Single replacements in a minibinder for a WXG100 protein

The target is a WXG100 family type VII secretion target from Catellatospora.

Target sequence: MDMANTLDIPVAELRAALQQFRELEQEAEQVRNAVDGGVRGIGNSWYGQARTAYNAEIDNWLADYQRMVAQPMTQLTNWFQQMIVIMEDVEAQNS

Starting binder, our first template: MSLAALVATLRSKFSDLLDNMSVQMSIRSEIFDDSDDDDDDLYIRLRDLFERVVELMEKIASA

The two are predicted to dock like this:
Amino acid sequence: MDMANTLDIPVAELRAALQQFRELEQEAEQVRNAVDGGVRGIGNSWYGQARTAYNAEIDNWLADYQRMVAQPMTQLTNWFQQMIVIMEDVEAQNS
Amino acid sequence: MSLAALVATLRSKFSDLLDNMSVQMSIRSEIFDDSDDDDDDLYIRLRDLFERVVELMEKIASA
Repeated sequence: MDMANTLDIPVAELRAALQQFRELEQEAEQVRNAVDGGVRGIGNSWYGQARTAYNAEIDNWLADYQRMVAQPMTQLTNWFQQMIVIMEDVEAQNS
Repeated sequence: MSLAALVATLRSKFSDLLDNMSVQMSIRSEIFDDSDDDDDDLYIRLRDLFERVVELMEKIASA
């Protein structure tokens, strides 16, 4: 049995992971939309200050979610894509 | 920046993101009394993907 001792950059596996990151970004946006529409909608049966307070809590959650989850996800995905491009360039130079 | 330093940075950023997501999902469930299978599924898939990416990057760093 031949021993294959190769040094290989798994660019194809990295690109598959990048595509999964992009799919998860879309799913994270769906979570945001579910809260903005569906969970906010629960408060529509309330009146006055209770409804206003509930909507303010939803707005706070949406802002925090965007800042702490959605934006960092996109930044990581973009950074990861940039790294893959660098690795592809290194592989092409060595081939 | 070395590839090892890059992997350490990714580990930190992945961990921070997962922690932030867990907090936001807990607030959604506890304060808004709203939970969804999609929230749990998203967290698990993101965690598993991060672990896979770190494993791949560590392979490259050790090669």

All structures and binding changes here are computational predictions, and none is confirmed by measurement.

1. In terms of predicted binding, D39M is an improvement over the template. The aspartate, in the binder's second helix, only grazes target V31, whereas methionine settles against target V31, W61 and Y65. Its neighbour, binder D38, also comes to rest on target V31. A flexible, nonpolar side chain presumably suits this largely aromatic patch better than a carboxylate, which prefers to stay in water. This mutant becomes the template.

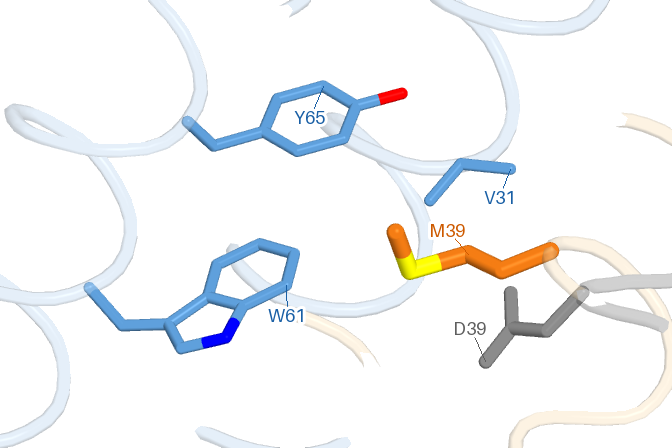
D39M beside target V31, W61 and Y65, with the old side chain in gray, the new one in orange and the target's residues in blue. Only one of the repeated predictions is pictured each time, with dashes for its possible hydrogen bonds; the discussion ignores those that don't recur across predictions.

2. For this binder, K59E is predicted to be binding-neutral. Near the end of the second helix, neither lysine nor glutamate keeps a lasting contact with the target, which may be why reversing the charge matters so little. We keep K59.

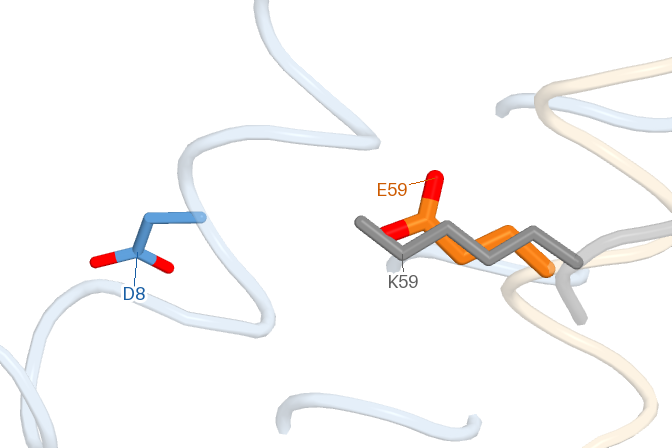
K59E, shown with target D8.

3. All told, the N20V mutant is expected to bind the target more weakly than the template. In the first helix, binder N20 lies against target M68 and hydrogen-bonds to its backbone. Valine keeps the packing, but its side chain cannot make that bond. Nearby, binder Q24 loses its packing against target D64 and Y65, while farther off binder M57 gains contact with target L14. The local losses may outweigh that gain, and N20 stays.

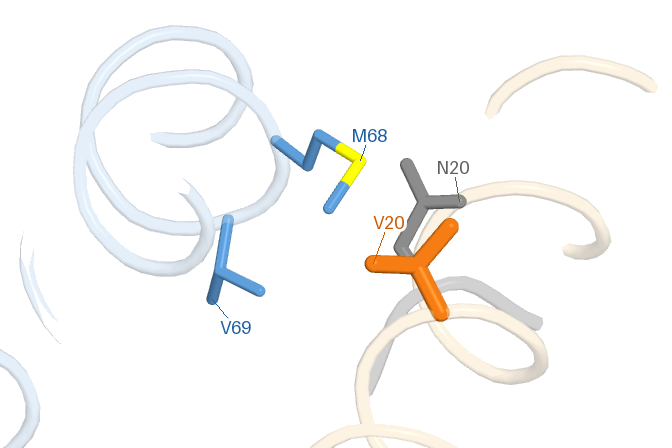
N20V next to target M68 and V69.

4. The I60F mutant binds about as well as the template, by prediction. At the end of the second helix, isoleucine already touches target P10 and M87. Phenylalanine keeps both and reaches target L7 and E91, and binder L10 picks up target F80. The contacts do not explain why this wider footprint brings no benefit. We retain I60.

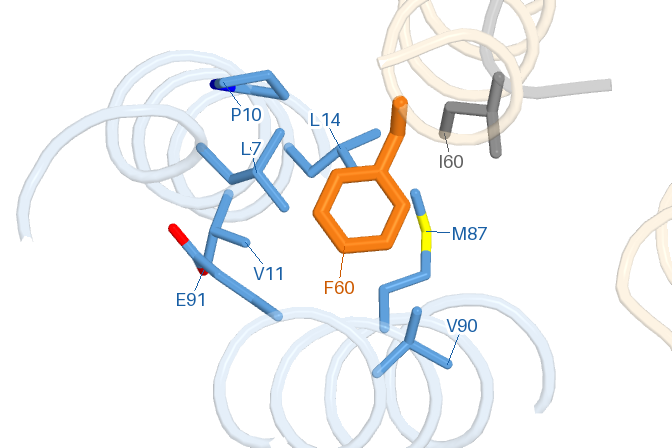
I60F among target residues including L7, P10, M87 and E91.

5. A quick look at N20L: it seems to hurt predicted binding. Like valine, leucine rests against target M68 but gives up the hydrogen bond to its backbone, this time with no contact changes elsewhere. One possible cost is that a nonpolar side chain shields a backbone group from water without offering it a partner. The template is unchanged.

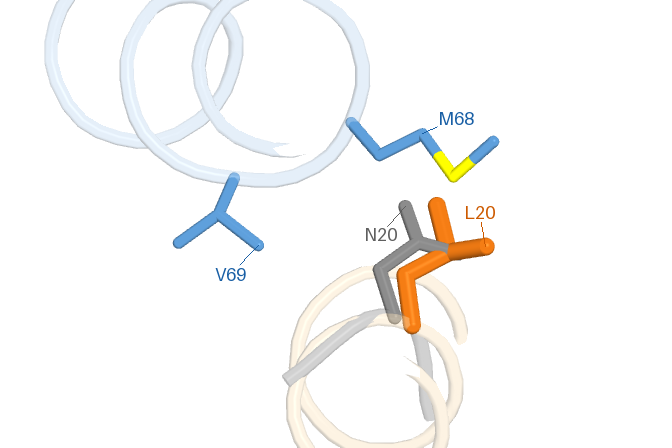
N20L alongside target M68 and V69.

6. In terms of modelled binding, R52K is neither a gain nor a loss. In the template, this second-helix arginine only brushes target E13, and lysine finds no steady partner. The replacement preserves the positive charge and appears to give up very little. R52 remains.

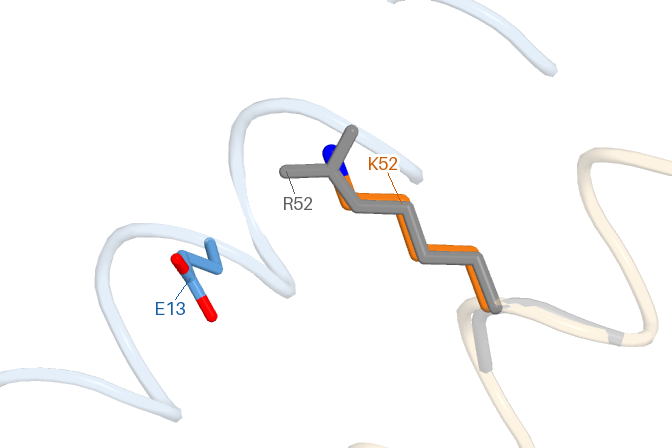
R52K, shown with target E13.

7. For this binder, N20S is computed to be binding-neutral. Serine stays against target M68, yet it too lacks the backbone hydrogen bond, so losing that bond cannot by itself explain the valine and leucine results. A reading that fits all three is that this site prefers a polar side chain, perhaps because it lets the target backbone stay hydrated when no direct bond forms. We stay with asparagine.

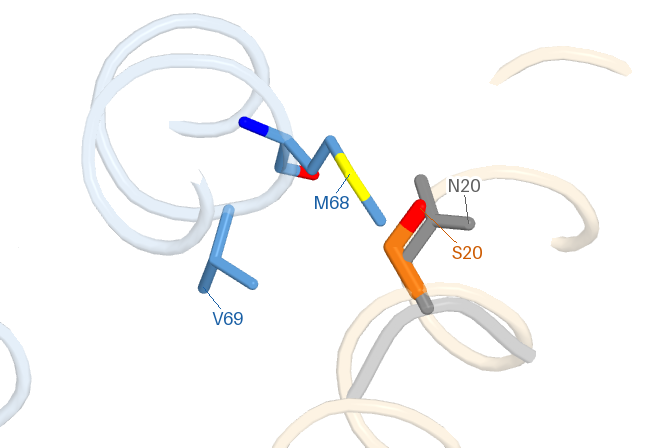
N20S beside target M68 and V69.

8. All told, the D34S mutant is predicted to bind more weakly. Binder D34, in the loop between the helices, leans on target V39, and serine lets go of it. The surroundings rearrange too: binder R28 leaves target V35, binder F32 trades target Y54 and E57 for V35, and binder I31 meets target E57 and W61. The loop contact may therefore help hold this end of the binder in position. The replacement is dropped.

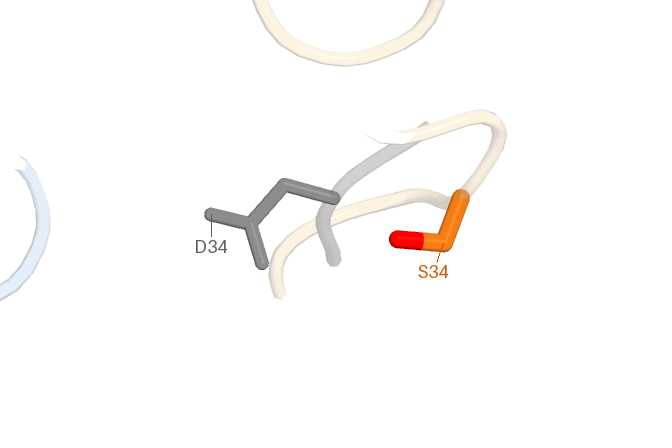
D34S, with the old binder laid onto the new pose and no target residue close enough to be drawn.

9. The D34M mutant is expected to bind about as well as the template. Methionine preserves the contact with target V39 and adds target V35, while binder Q24 slips off target Y65. The negative charge at binder position 34 thus looks dispensable, though extra nonpolar bulk earns no net gain. D34 stays.

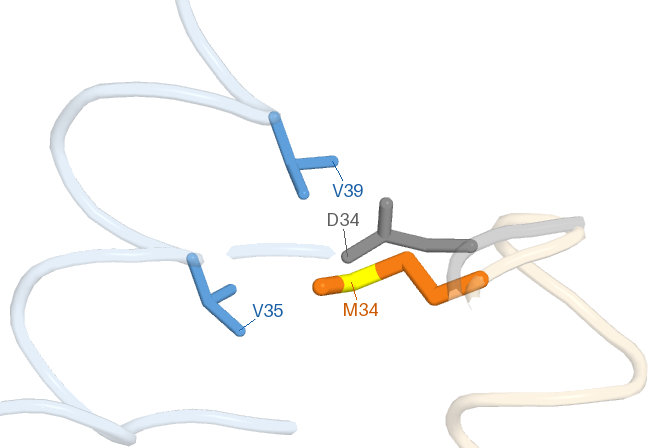
D34M with target V35 and V39.

10. A quick look at K59R: it seems binding-neutral in the prediction. Where lysine has no stable partner, arginine forms a salt bridge with target E13. Ion pairs at an interface's edge often add little, because water already solvates both charges well, and that would fit with glutamate also being tolerated here. We keep the lysine.

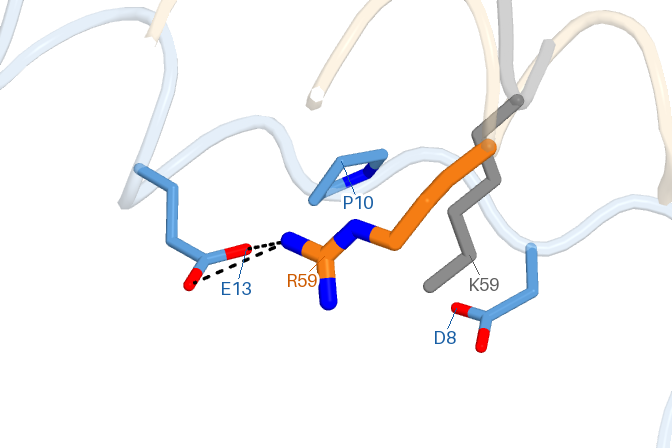
K59R near target D8, P10 and E13.

11. In terms of predicted binding, L42R is a large step backward from the template. Binder L42, in the second helix, nestles against target L24 and A28. With arginine, the binder cannot be placed reliably on the target, so there are no new contacts to interpret. The likely trouble is a long, charged side chain forced into a snug nonpolar site. Leucine is retained.

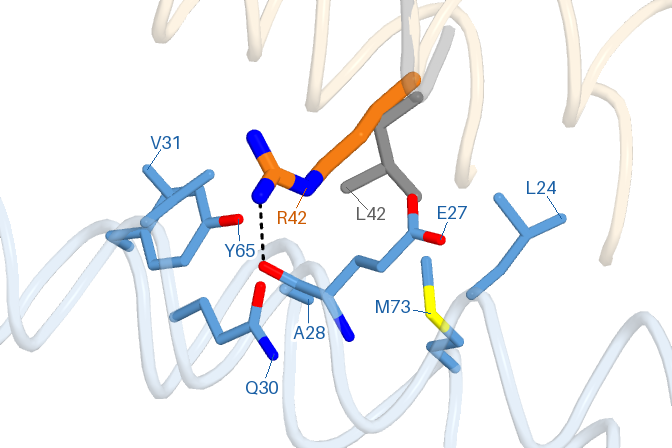
L42R among target residues including L24, E27, A28 and V31.

12. For this binder, D34T is modelled as binding-neutral. Threonine maintains the loop's contact with target V39, and it differs from serine by only a methyl group. Aspartate, methionine and threonine all reach that valine and fare alike, while serine misses it and fares worse, which suggests that reach matters more than charge. The template keeps D34.

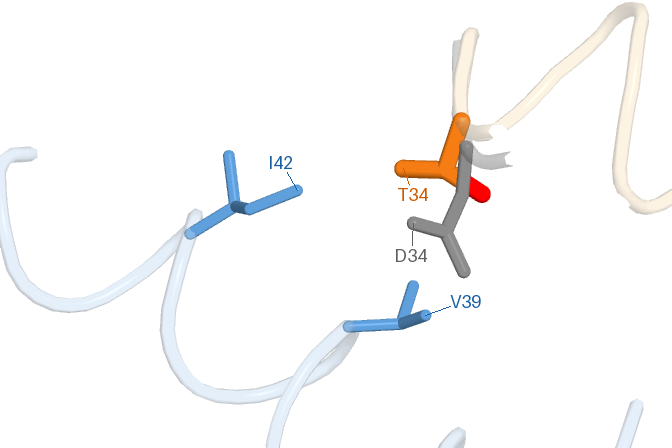
D34T beside target V39 and I42.

13. All told, the L49A mutant is predicted to bind no differently. Midway along the second helix, leucine covers target A17, Q20 and F21. Alanine loses the first of these but still touches the other two, and binder L3 gains contact with target M87. The leucine's full bulk appears unnecessary, but trimming it brings no advantage, so L49 stays.

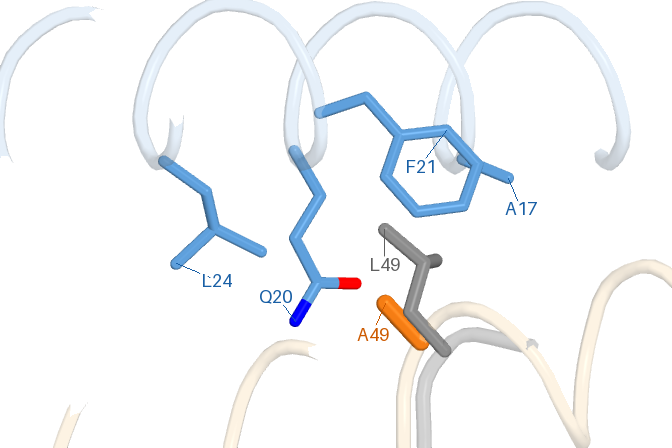
L49A with target A17, Q20, F21 and L24.

14. The K13L mutant and the template bind about equally, by computation. Both side chains at this first-helix position lie against target L76, and in the mutant binder M57 also meets target L14. Lysine's hydrocarbon stem may already supply the nonpolar contact that leucine offers. We keep K13.

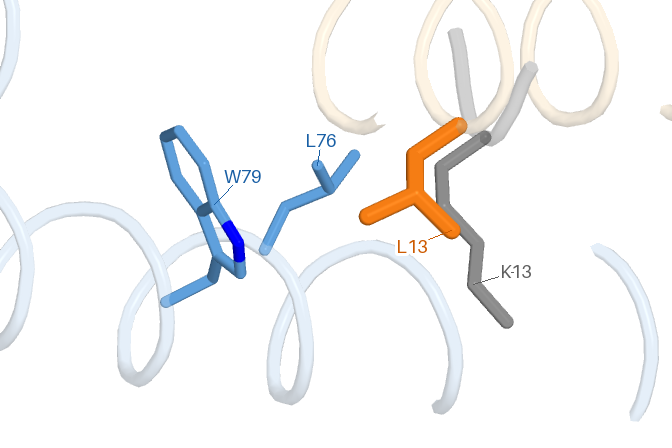
K13L next to target L76 and W79.

15. A quick look at F14L: it seems to leave predicted binding unchanged. The phenylalanine ring, on the first helix, contacts target F21 and L76, while leucine holds on to neither. We might expect a penalty for removing aromatic packing, and the contacts do not explain its absence. F14 remains in the template.

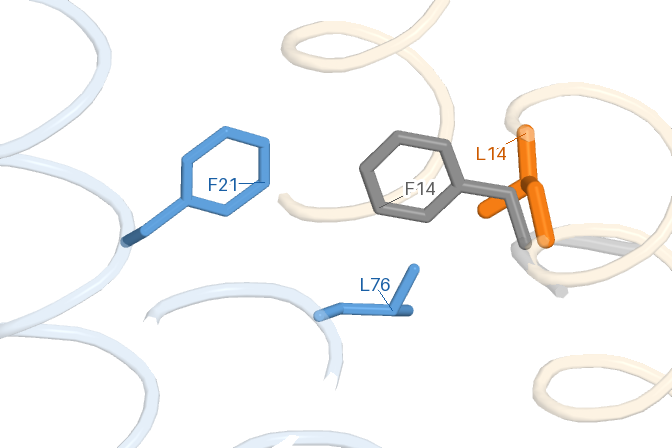
F14L, shown with target F21 and L76.

16. In terms of computed binding, L56Q is neither a gain nor a loss. Glutamine lies against target E13 and L14 from the second helix, as leucine does. Elsewhere, binder L10 gains target F80 and binder M57 gains target L14. This mixed charged and nonpolar surface plausibly accepts either side chain. The replacement is not carried forward.

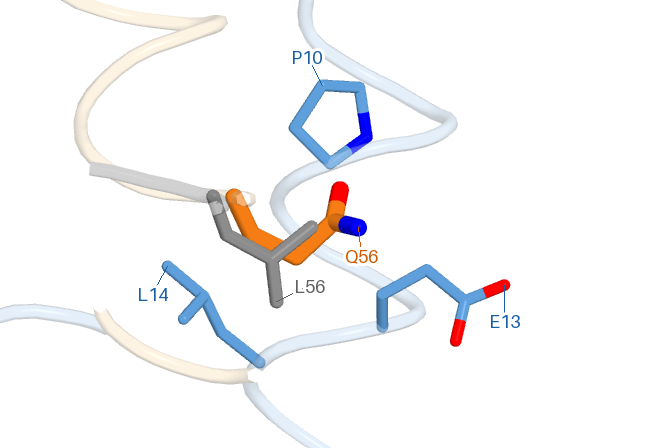
L56Q near target P10, E13 and L14.

17. For this binder, A63Q is predicted to help binding. Alanine, at the binder's C-terminus, has no lasting hold on the target. Glutamine reaches a target loop, lies against its L7 and D8, and hydrogen-bonds to the D8 backbone. Loops often leave backbone groups free to pair, so a long side chain with an amide tip may give this end of the binder an anchor. This mutant becomes the template.

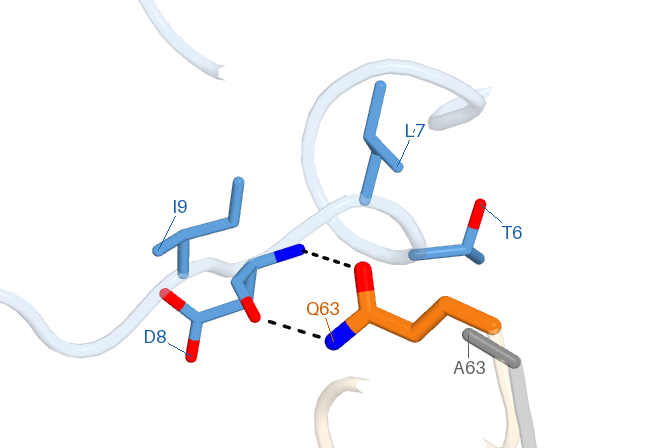
A63Q alongside target T6, L7, D8 and I9.

The best design overall is D39M+A63Q. It is predicted to bind far better than the starting binder, and its interface is modelled with confidence.

Final sequence: MSLAALVATLRSKFSDLLDNMSVQMSIRSEIFDDSDDDMDDLYIRLRDLFERVVELMEKIASQ

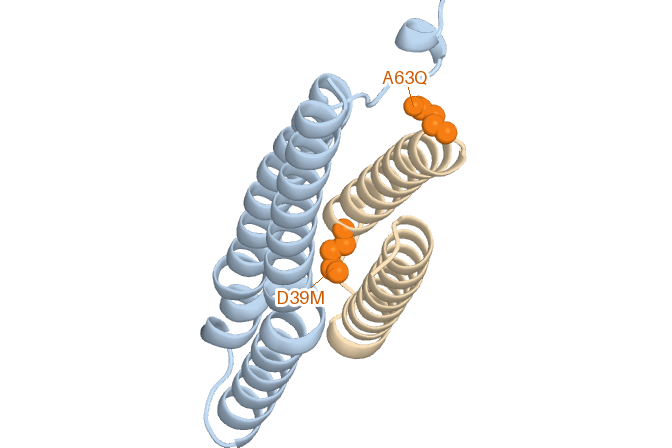
The whole final complex, with the target in pale blue, the binder in pale orange and the D39M+A63Q side chains as orange spheres.

So what does this target want? The predictions favor two helices laid along its largely nonpolar surface. In the final model, binder L6, L17, F32, L46 and V53 help cover a stretch that includes target F21, W61, M73, W79 and F80. Binder Q24 hydrogen-bonds to target W61, and binder R45 pairs with target E27, although none of these binder positions is tested by replacement.

Among the binder positions tested, the predictions favor nonpolar methionine at 39 against target V31, W61 and Y65, leucine at 42 against target L24 and A28, and glutamine at 63 to reach the backbone of target D8. They also favor a small polar residue at binder position 20, and a side chain at 34 that reaches target V39. Binder positions 13, 14, 49, 52, 56, 59 and 60 tolerate the replacements tried, with no predicted gain even where contacts are added. The choices to avoid, by prediction, are valine or leucine at 20, serine at 34 and, above all, arginine at 42.